# Redesigning a minibinder for sporulation protein YqfC

The target was sporulation protein YqfC from Clostridiales bacterium.

Target sequence: MFDKIKNLQIFTTGKELRDRVNEHWIQIEGRRKLVLENCKKVLYCDDNEVRLQSDFVVKITGTSLELKSLCNDYMAVVGYIRQIEFES

Starting minibinder: SEEEEERYIKSNLRIIYNIVLRLAVKYLAGQIDFDELIKQNIELVEKAMEVLKDASKELLEKLEEIKERFENAKTSEEAFEAIMEFMEVLASV

Computed backbone of the complex, before any changes:
Amino acid sequence: MFDKIKNLQIFTTGKELRDRVNEHWIQIEGRRKLVLENCKKVLYCDDNEVRLQSDFVVKITGTSLELKSLCNDYMAVVGYIRQIEFES
Amino acid sequence: SEEEEERYIKSNLRIIYNIVLRLAVKYLAGQIDFDELIKQNIELVEKAMEVLKDASKELLEKLEEIKERFENAKTSEEAFEAIMEFMEVLASV
């Protein structure tokens, strides 16, 4: 069973594993969904603007935006995304 | 429409699938521990059931079984067996 996980082809060495997880993920699906890894808190949220705090601030603007917690470390913004901005 | 609903379901399940895979990588890399791997996978199974709330009873029962497998897992091997089963269900829809 454990060997089947190795066939996911995302693991080769311990160093390679660490390199793949050094940066937090942002997953964007089309213009409708953004998923932020390691979201620590929500700074602002309405139908047109969402600001999320990770190691940096992500500002998402658009229309009909909704915020959805997927699990402890993953927060999703869904709707019609027009702009994604990174703030420091 | 039925096509829009199907597209919505597939989109959300693809996102969950990617997170399950990412969590497995983070666990193997030592960034999260066993308890956190289990906890977040249970949360994701619950989200998958929410996305599939109008799906067949058989599919929802399968997801409940997977949730129980995560709840009862005591070893990495048992957890990864549940992960593989979960990913297989997510990919099959």

All structures and shifts in binding described here were predicted by computer, and none was measured.

1. The first variant was R14N/R22M, in the binder's first helix. R14 formed a salt bridge with target E29, while R22 formed one with target E37, lay against V21 and W25, and hydrogen-bonded to the backbone of R20 and E23. In the predictions, these changes seemed to hurt badly. No reliable bound structure emerged, but giving up two salt bridges to an acidic surface was a plausible cause.

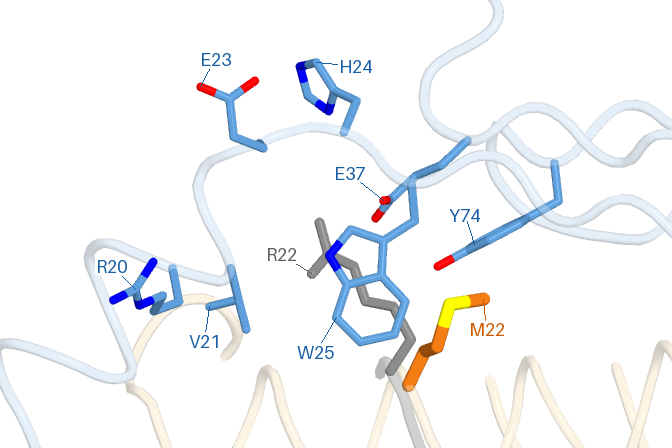
R22M, with the old side chain in gray, the new one in orange, and target residues including V21, W25 and E37 in blue. Dashes in these pictures mark polar contacts in a single prediction; only those that persist from model to model count as bonds in the text.

2. R22E/L23F replaced the same arginine along with its neighbor L23, which rested on target Y74. The prediction classed this mutant as strongly affinity-reducing. The binder could not be placed with confidence. A glutamate facing target E37 would probably turn attraction into repulsion, though the larger ring at binder position 23 may also have mattered.

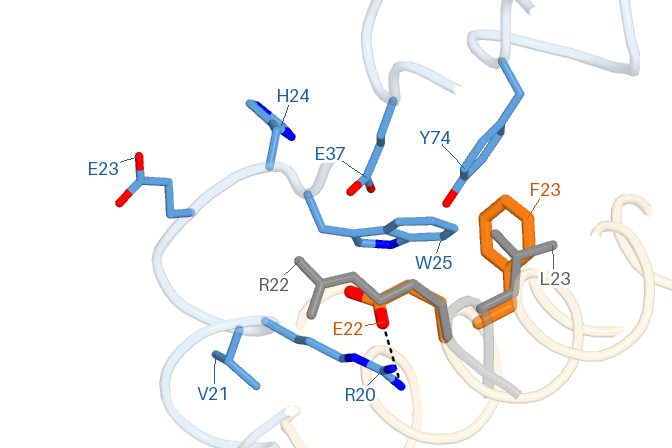
R22E/L23F beside target V21, W25, E37 and Y74.

3. E43Q altered a glutamate in the binder's second helix that touched target C71 and hydrogen-bonded to the backbone of N72. It improved predicted affinity for the target, and this variant became the current lead. Q43 kept both contacts and added another hydrogen bond to target N72. An amide can donate hydrogen bonds as well as accept them, which likely suited this polar loop better than a carboxylate.

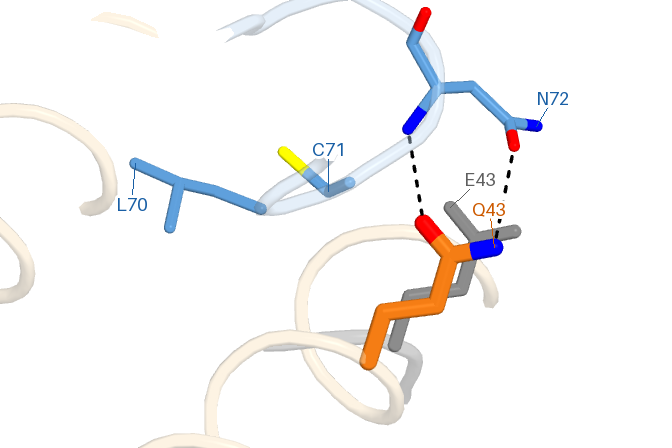
E43Q with target L70, C71 and N72.

4. V25L/Q40L spanned the first two helices. V25 sat against target L8 and V21, while Q40 lay along target C71, N72 and D73, hydrogen-bonding to both the backbone and side chain of D73. Under these changes, predicted affinity fell sharply. L25 only grazed target L8, L17 and V21, and L40 kept C71 and N72 but lost D73. The missing hydrogen bonds were a likely cost, although this pair could not separate the two effects.

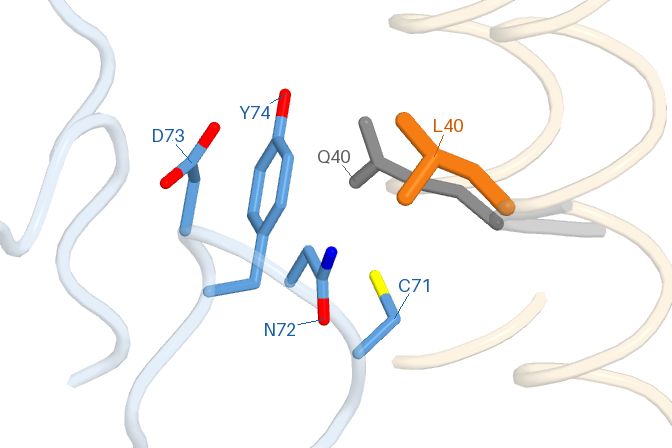
Q40L along target C71, N72, D73 and Y74.

5. L28I reshaped a leucine late in the first helix that only brushed target L17. The change seemed to do next to nothing for predicted binding and was set aside. I28 did settle more firmly against target L17, but that contact was apparently too little to matter here.

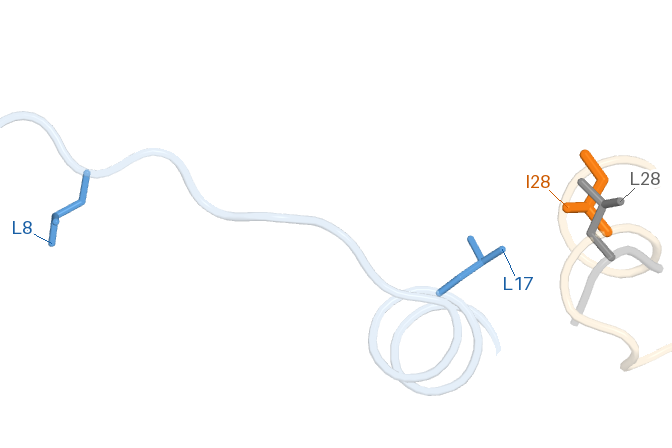
L28I near target L8 and L17.

6. L23I/K47R combined two conservative changes. L23 touched target Y74, and K47, in the second helix, leaned on target L70 and hydrogen-bonded to the backbone of S69. The mutant's computed classification was affinity-reducing. Both new residues kept those contacts, and binder L28 gained one with target Q9. However, binder N18 and I19 came away from target W25, and Q40 lost its bond to the backbone of target D73. The cost may have come from a small shift across the interface.

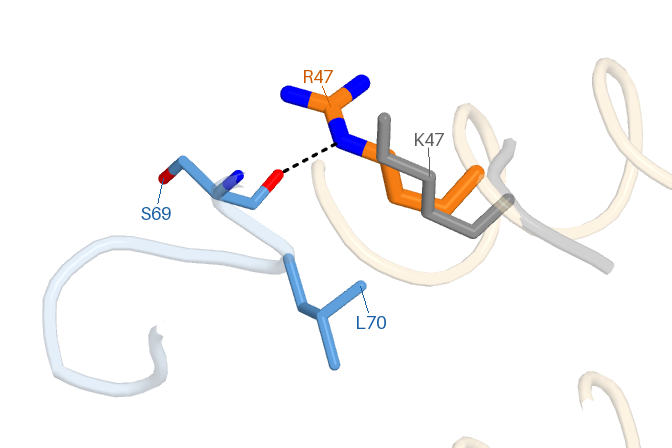
K47R next to target S69 and L70.

7. L23E/Q43E put glutamates in place of the leucine on target Y74 and the glutamine on target C71 and N72. The pair greatly weakened predicted affinity. E23 hydrogen-bonded to target Y74 but sat near the like charge of E37, and E43 scarcely reached the target loop. Binder I19, K26 and Q40 each lost packing too. Charge repulsion probably compounded the cost of undoing E43Q.

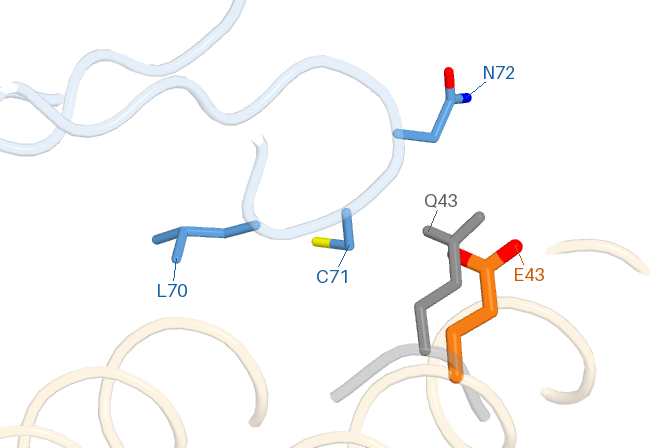
Q43E with target L70, C71 and N72.

8. E81Q removed a charge from the fourth helix, where E81 rested against target M1. Under this change, predicted affinity hardly moved, and the current lead stayed. Q81 made the same contact, suggesting that the charge mattered little there.

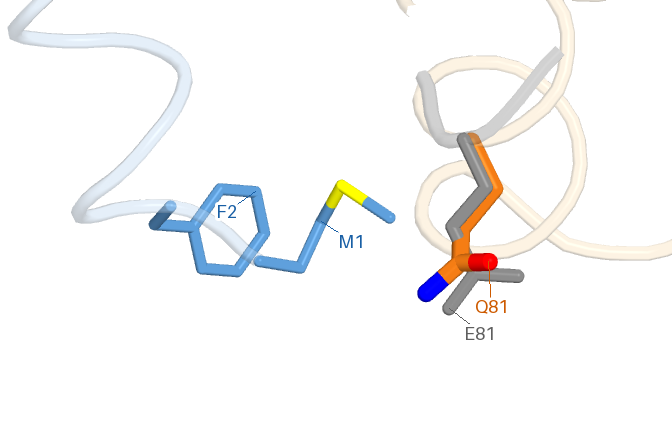
E81Q beside target M1 and F2.

9. Q40L came next on its own, replacing the glutamine that lay along the target's C71 to D73 stretch and hydrogen-bonded to D73. The change seemed to hurt predicted binding severely. L40 still touched target C71 and N72, but its side chain could form no hydrogen bonds. Binder Q43 also lost a bond to target N72, and binder I19 and L44 slipped off target W25 and L70, respectively. Q40 therefore looked like an anchor that helped position other contacts.

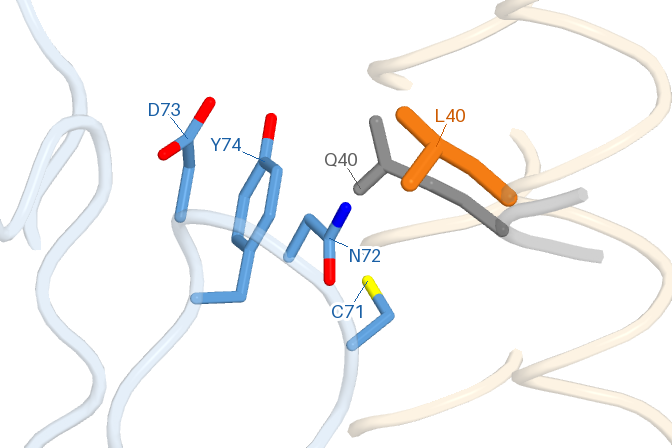
Q40L facing target C71, N72, D73 and Y74.

10. I15Y/L44Y brought a tyrosine into each of the first two helices. I15 fitted against target E29, K33 and V35, and L44 against target L70 and C71. The mutant was predicted to be strongly affinity-reducing. There was no trustworthy complex to inspect, but one or both rings may have been too bulky to fit between the helices and the target's strands.

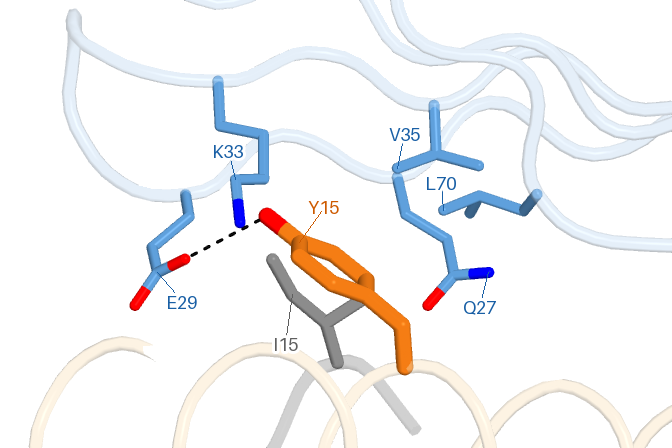
I15Y among target Q27, E29, K33, V35 and L70.

11. R14K/Q40M exchanged the arginine paired with target E29 and the glutamine bonded to target D73. Together they weakened predicted affinity by a wide margin. The shorter K14 hardly reached target E29, while M40 lay against target C71, N72 and Y74 without hydrogen bonds. As with leucine at position 40, nonpolar contact appeared to be a poor substitute, though the lost salt bridge may have shared the blame.

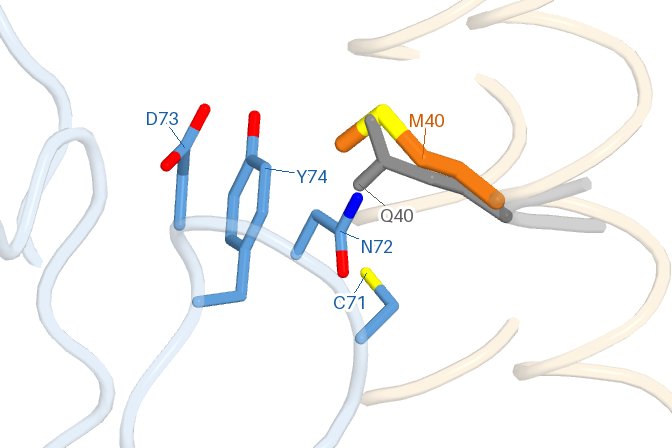
Q40M with target C71, N72, D73 and Y74.

12. Q43Y/K47T changed two second-helix residues, one hydrogen-bonded to target N72 and the other to the backbone of target S69. Under this pair, computed affinity dropped steeply. Y43 kept only its contact with target C71, and T47 bonded to the backbone of target L70 instead. Binder I19, L23 and K26 also lost packing, so disturbing the second helix's hydrogen bonds may have unsettled the first helix as well.

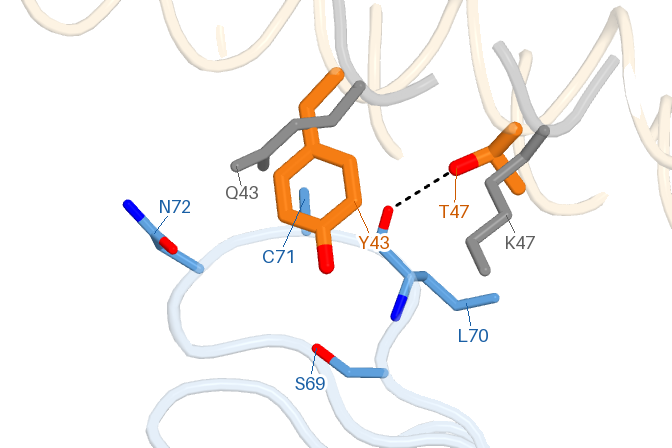
Q43Y/K47T along target S69, L70, C71 and N72.

13. S11R/K26Q altered two sites in the first helix. In the current lead, S11 only skimmed target E29 and K33, whereas K26 lay on target V21 and E37 and made salt bridges to E37 and D73. The changes seemed to hurt predicted binding greatly. R11 made little contact, and Q26 hydrogen-bonded to target E37 and Y74. Binder N18, I19 and R22 lost some packing. Neutral hydrogen bonds probably could not replace a positive charge between two acids, although S11R was not tested separately.

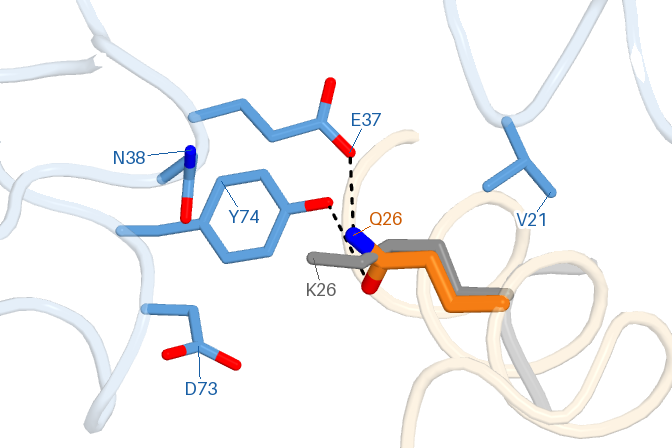
K26Q among target V21, E37, N38, D73 and Y74.

14. K47R returned alone, at the lysine that touched target L70 and bonded to the backbone of S69. The prediction classed it as roughly affinity-neutral, and it was not kept. R47 preserved both contacts, so either long, basic side chain appeared to serve. This pointed to L23I, alone or through the combination, as the likely problem in variant 6.

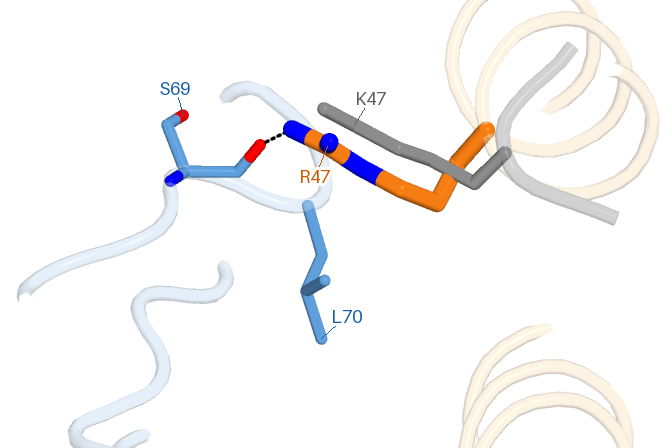
K47R beside target S69 and L70.

15. K39R replaced a second-helix lysine that had only a glancing contact with target N72. It left predicted affinity about as it was, and the current lead stood. R39 was equally peripheral, which probably explained the lack of effect.

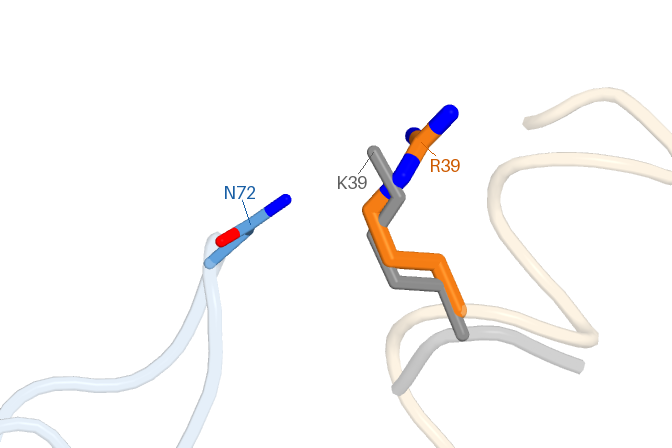
K39R near target N72.

16. L21M/R22I changed neighbors in the first helix. L21 had no consistent target contact, while R22 engaged target V21, W25, E37 and the backbone of R20 and E23. Under these changes, predicted affinity moved far downward. M21 remained uninvolved, I22 touched only target W25, and binder N18 and I19 lost their contacts with that ring. The likeliest cause was that isoleucine lacked arginine's reach, charge and hydrogen-bond donors.

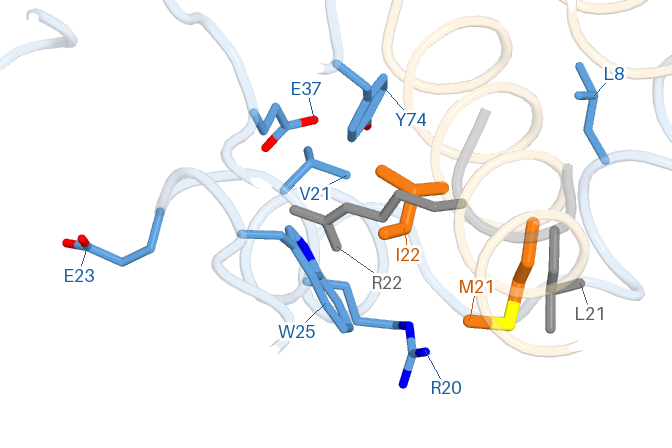
L21M/R22I with target residues including R20, V21, E23, W25 and E37.

17. Y17W enlarged a first-helix aromatic residue that just brushed target K4. The change seemed to make no real difference to predicted binding and was dropped. W17 found no lasting contact with the target, suggesting that this position lay outside the working interface.

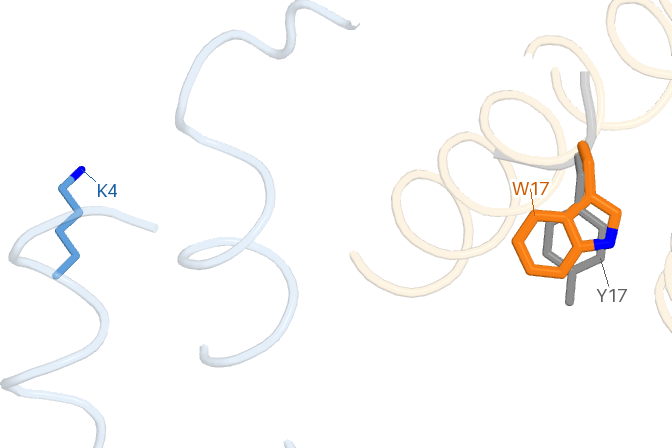
Y17W near target K4.

18. V25L/F80M changed the valine against target L8 and V21 and a fourth-helix phenylalanine against target I5. The mutant was predicted to be affinity-enhancing and became the current lead. L25 nestled against target L8 and L17, M80 kept the contact with target I5, and binder Q31 gained a hydrogen bond to target N22. A larger leucine and a flexible methionine may together have fitted the target's helices better, but neither could be credited alone. The result also supported Q40L as the main liability in variant 4.

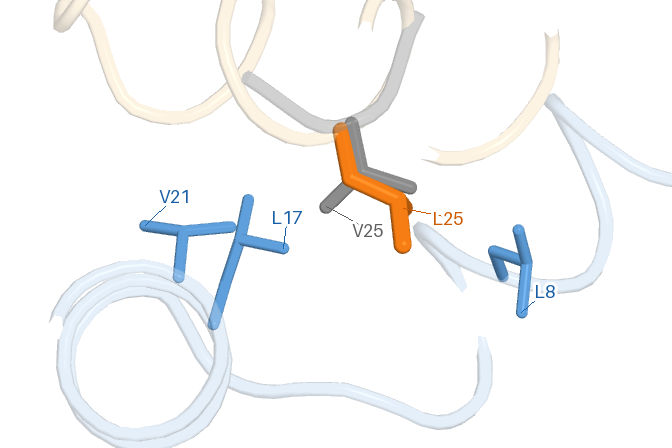
V25L among target L8, L17 and V21.

19. L28I/E36K changed L28, which now rested on target Q9, and a second-helix glutamate close to the like charge of target D73. The pair improved predicted affinity and was carried forward. I28 packed against target F2, I5 and L17, while K36 had no steady partner. Binder N18 lost its contact with target W25 and its hydrogen bond to Q27, and binder R22 lost packing on target E37. Broader hydrophobic contact, relief of repulsion or both may have outweighed those losses. L28I had been neutral alone, but that was before V25L/F80M, so the credit remained uncertain.

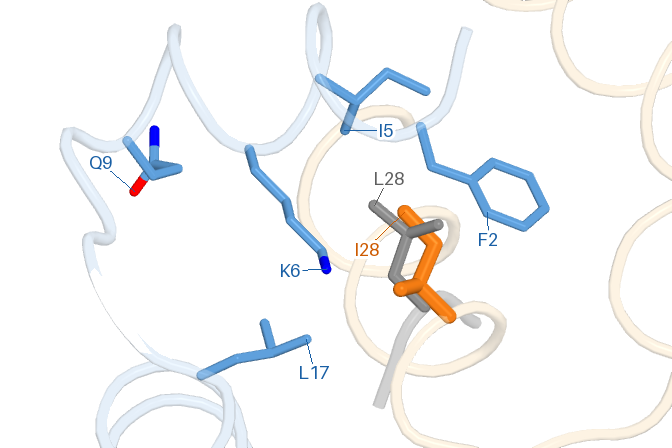
L28I with target F2, I5, K6, Q9 and L17.

The best design overall was variant 19, which carried V25L/L28I/E36K/E43Q/F80M. It was predicted to bind far better than the starting design, and its interface was modelled with confidence.

Final sequence: SEEEEERYIKSNLRIIYNIVLRLALKYIAGQIDFDKLIKQNIQLVEKAMEVLKDASKELLEKLEEIKERFENAKTSEEAMEAIMEFMEVLASV

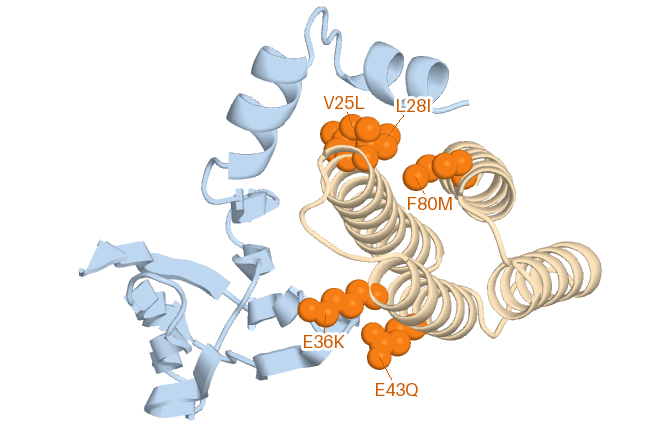
The whole final complex, with the target in pale blue, the binder in pale orange, and side chains that differ from the start as orange spheres.

The predictions favored a first helix that met the target's acids with positive charges. In the final design, binder R14 paired with target E29, and binder R22 and K26 both paired with target E37. R22 also hydrogen-bonded to the target's backbone at R20, V21 and E23. Every variant that altered one of these three basic residues fared far worse, although each carried a second change. Nearby, the aliphatic binder residues I15, I19, L23 and L44 covered a strand surface that included target W25, V35, L70, C71 and Y74.

On the second helix, the predictions favored glutamines at positions 40 and 43, hydrogen-bonded to the target's N72 and D73 loop. These were the clearest lessons, since single changes isolated both. At binder position 47, either lysine or arginine reached the backbone of target S69. Against the target's helices, the preferred set was the hydrophobic L25, I28 and M80, which together covered target F2, I5 and L17, though all three arrived in paired changes.

The computed results argued against acidic side chains near target E37 or D73, as at binder positions 22, 23 and 36, and against nonpolar replacements for Q40. Aromatic rings at binder positions 15, 23, 43 and 44 appeared only in paired changes that fared far worse, and even isoleucine at 23 was suspect. Conservative changes at the peripheral positions 17, 39 and 81 were tolerated but brought no predicted gain.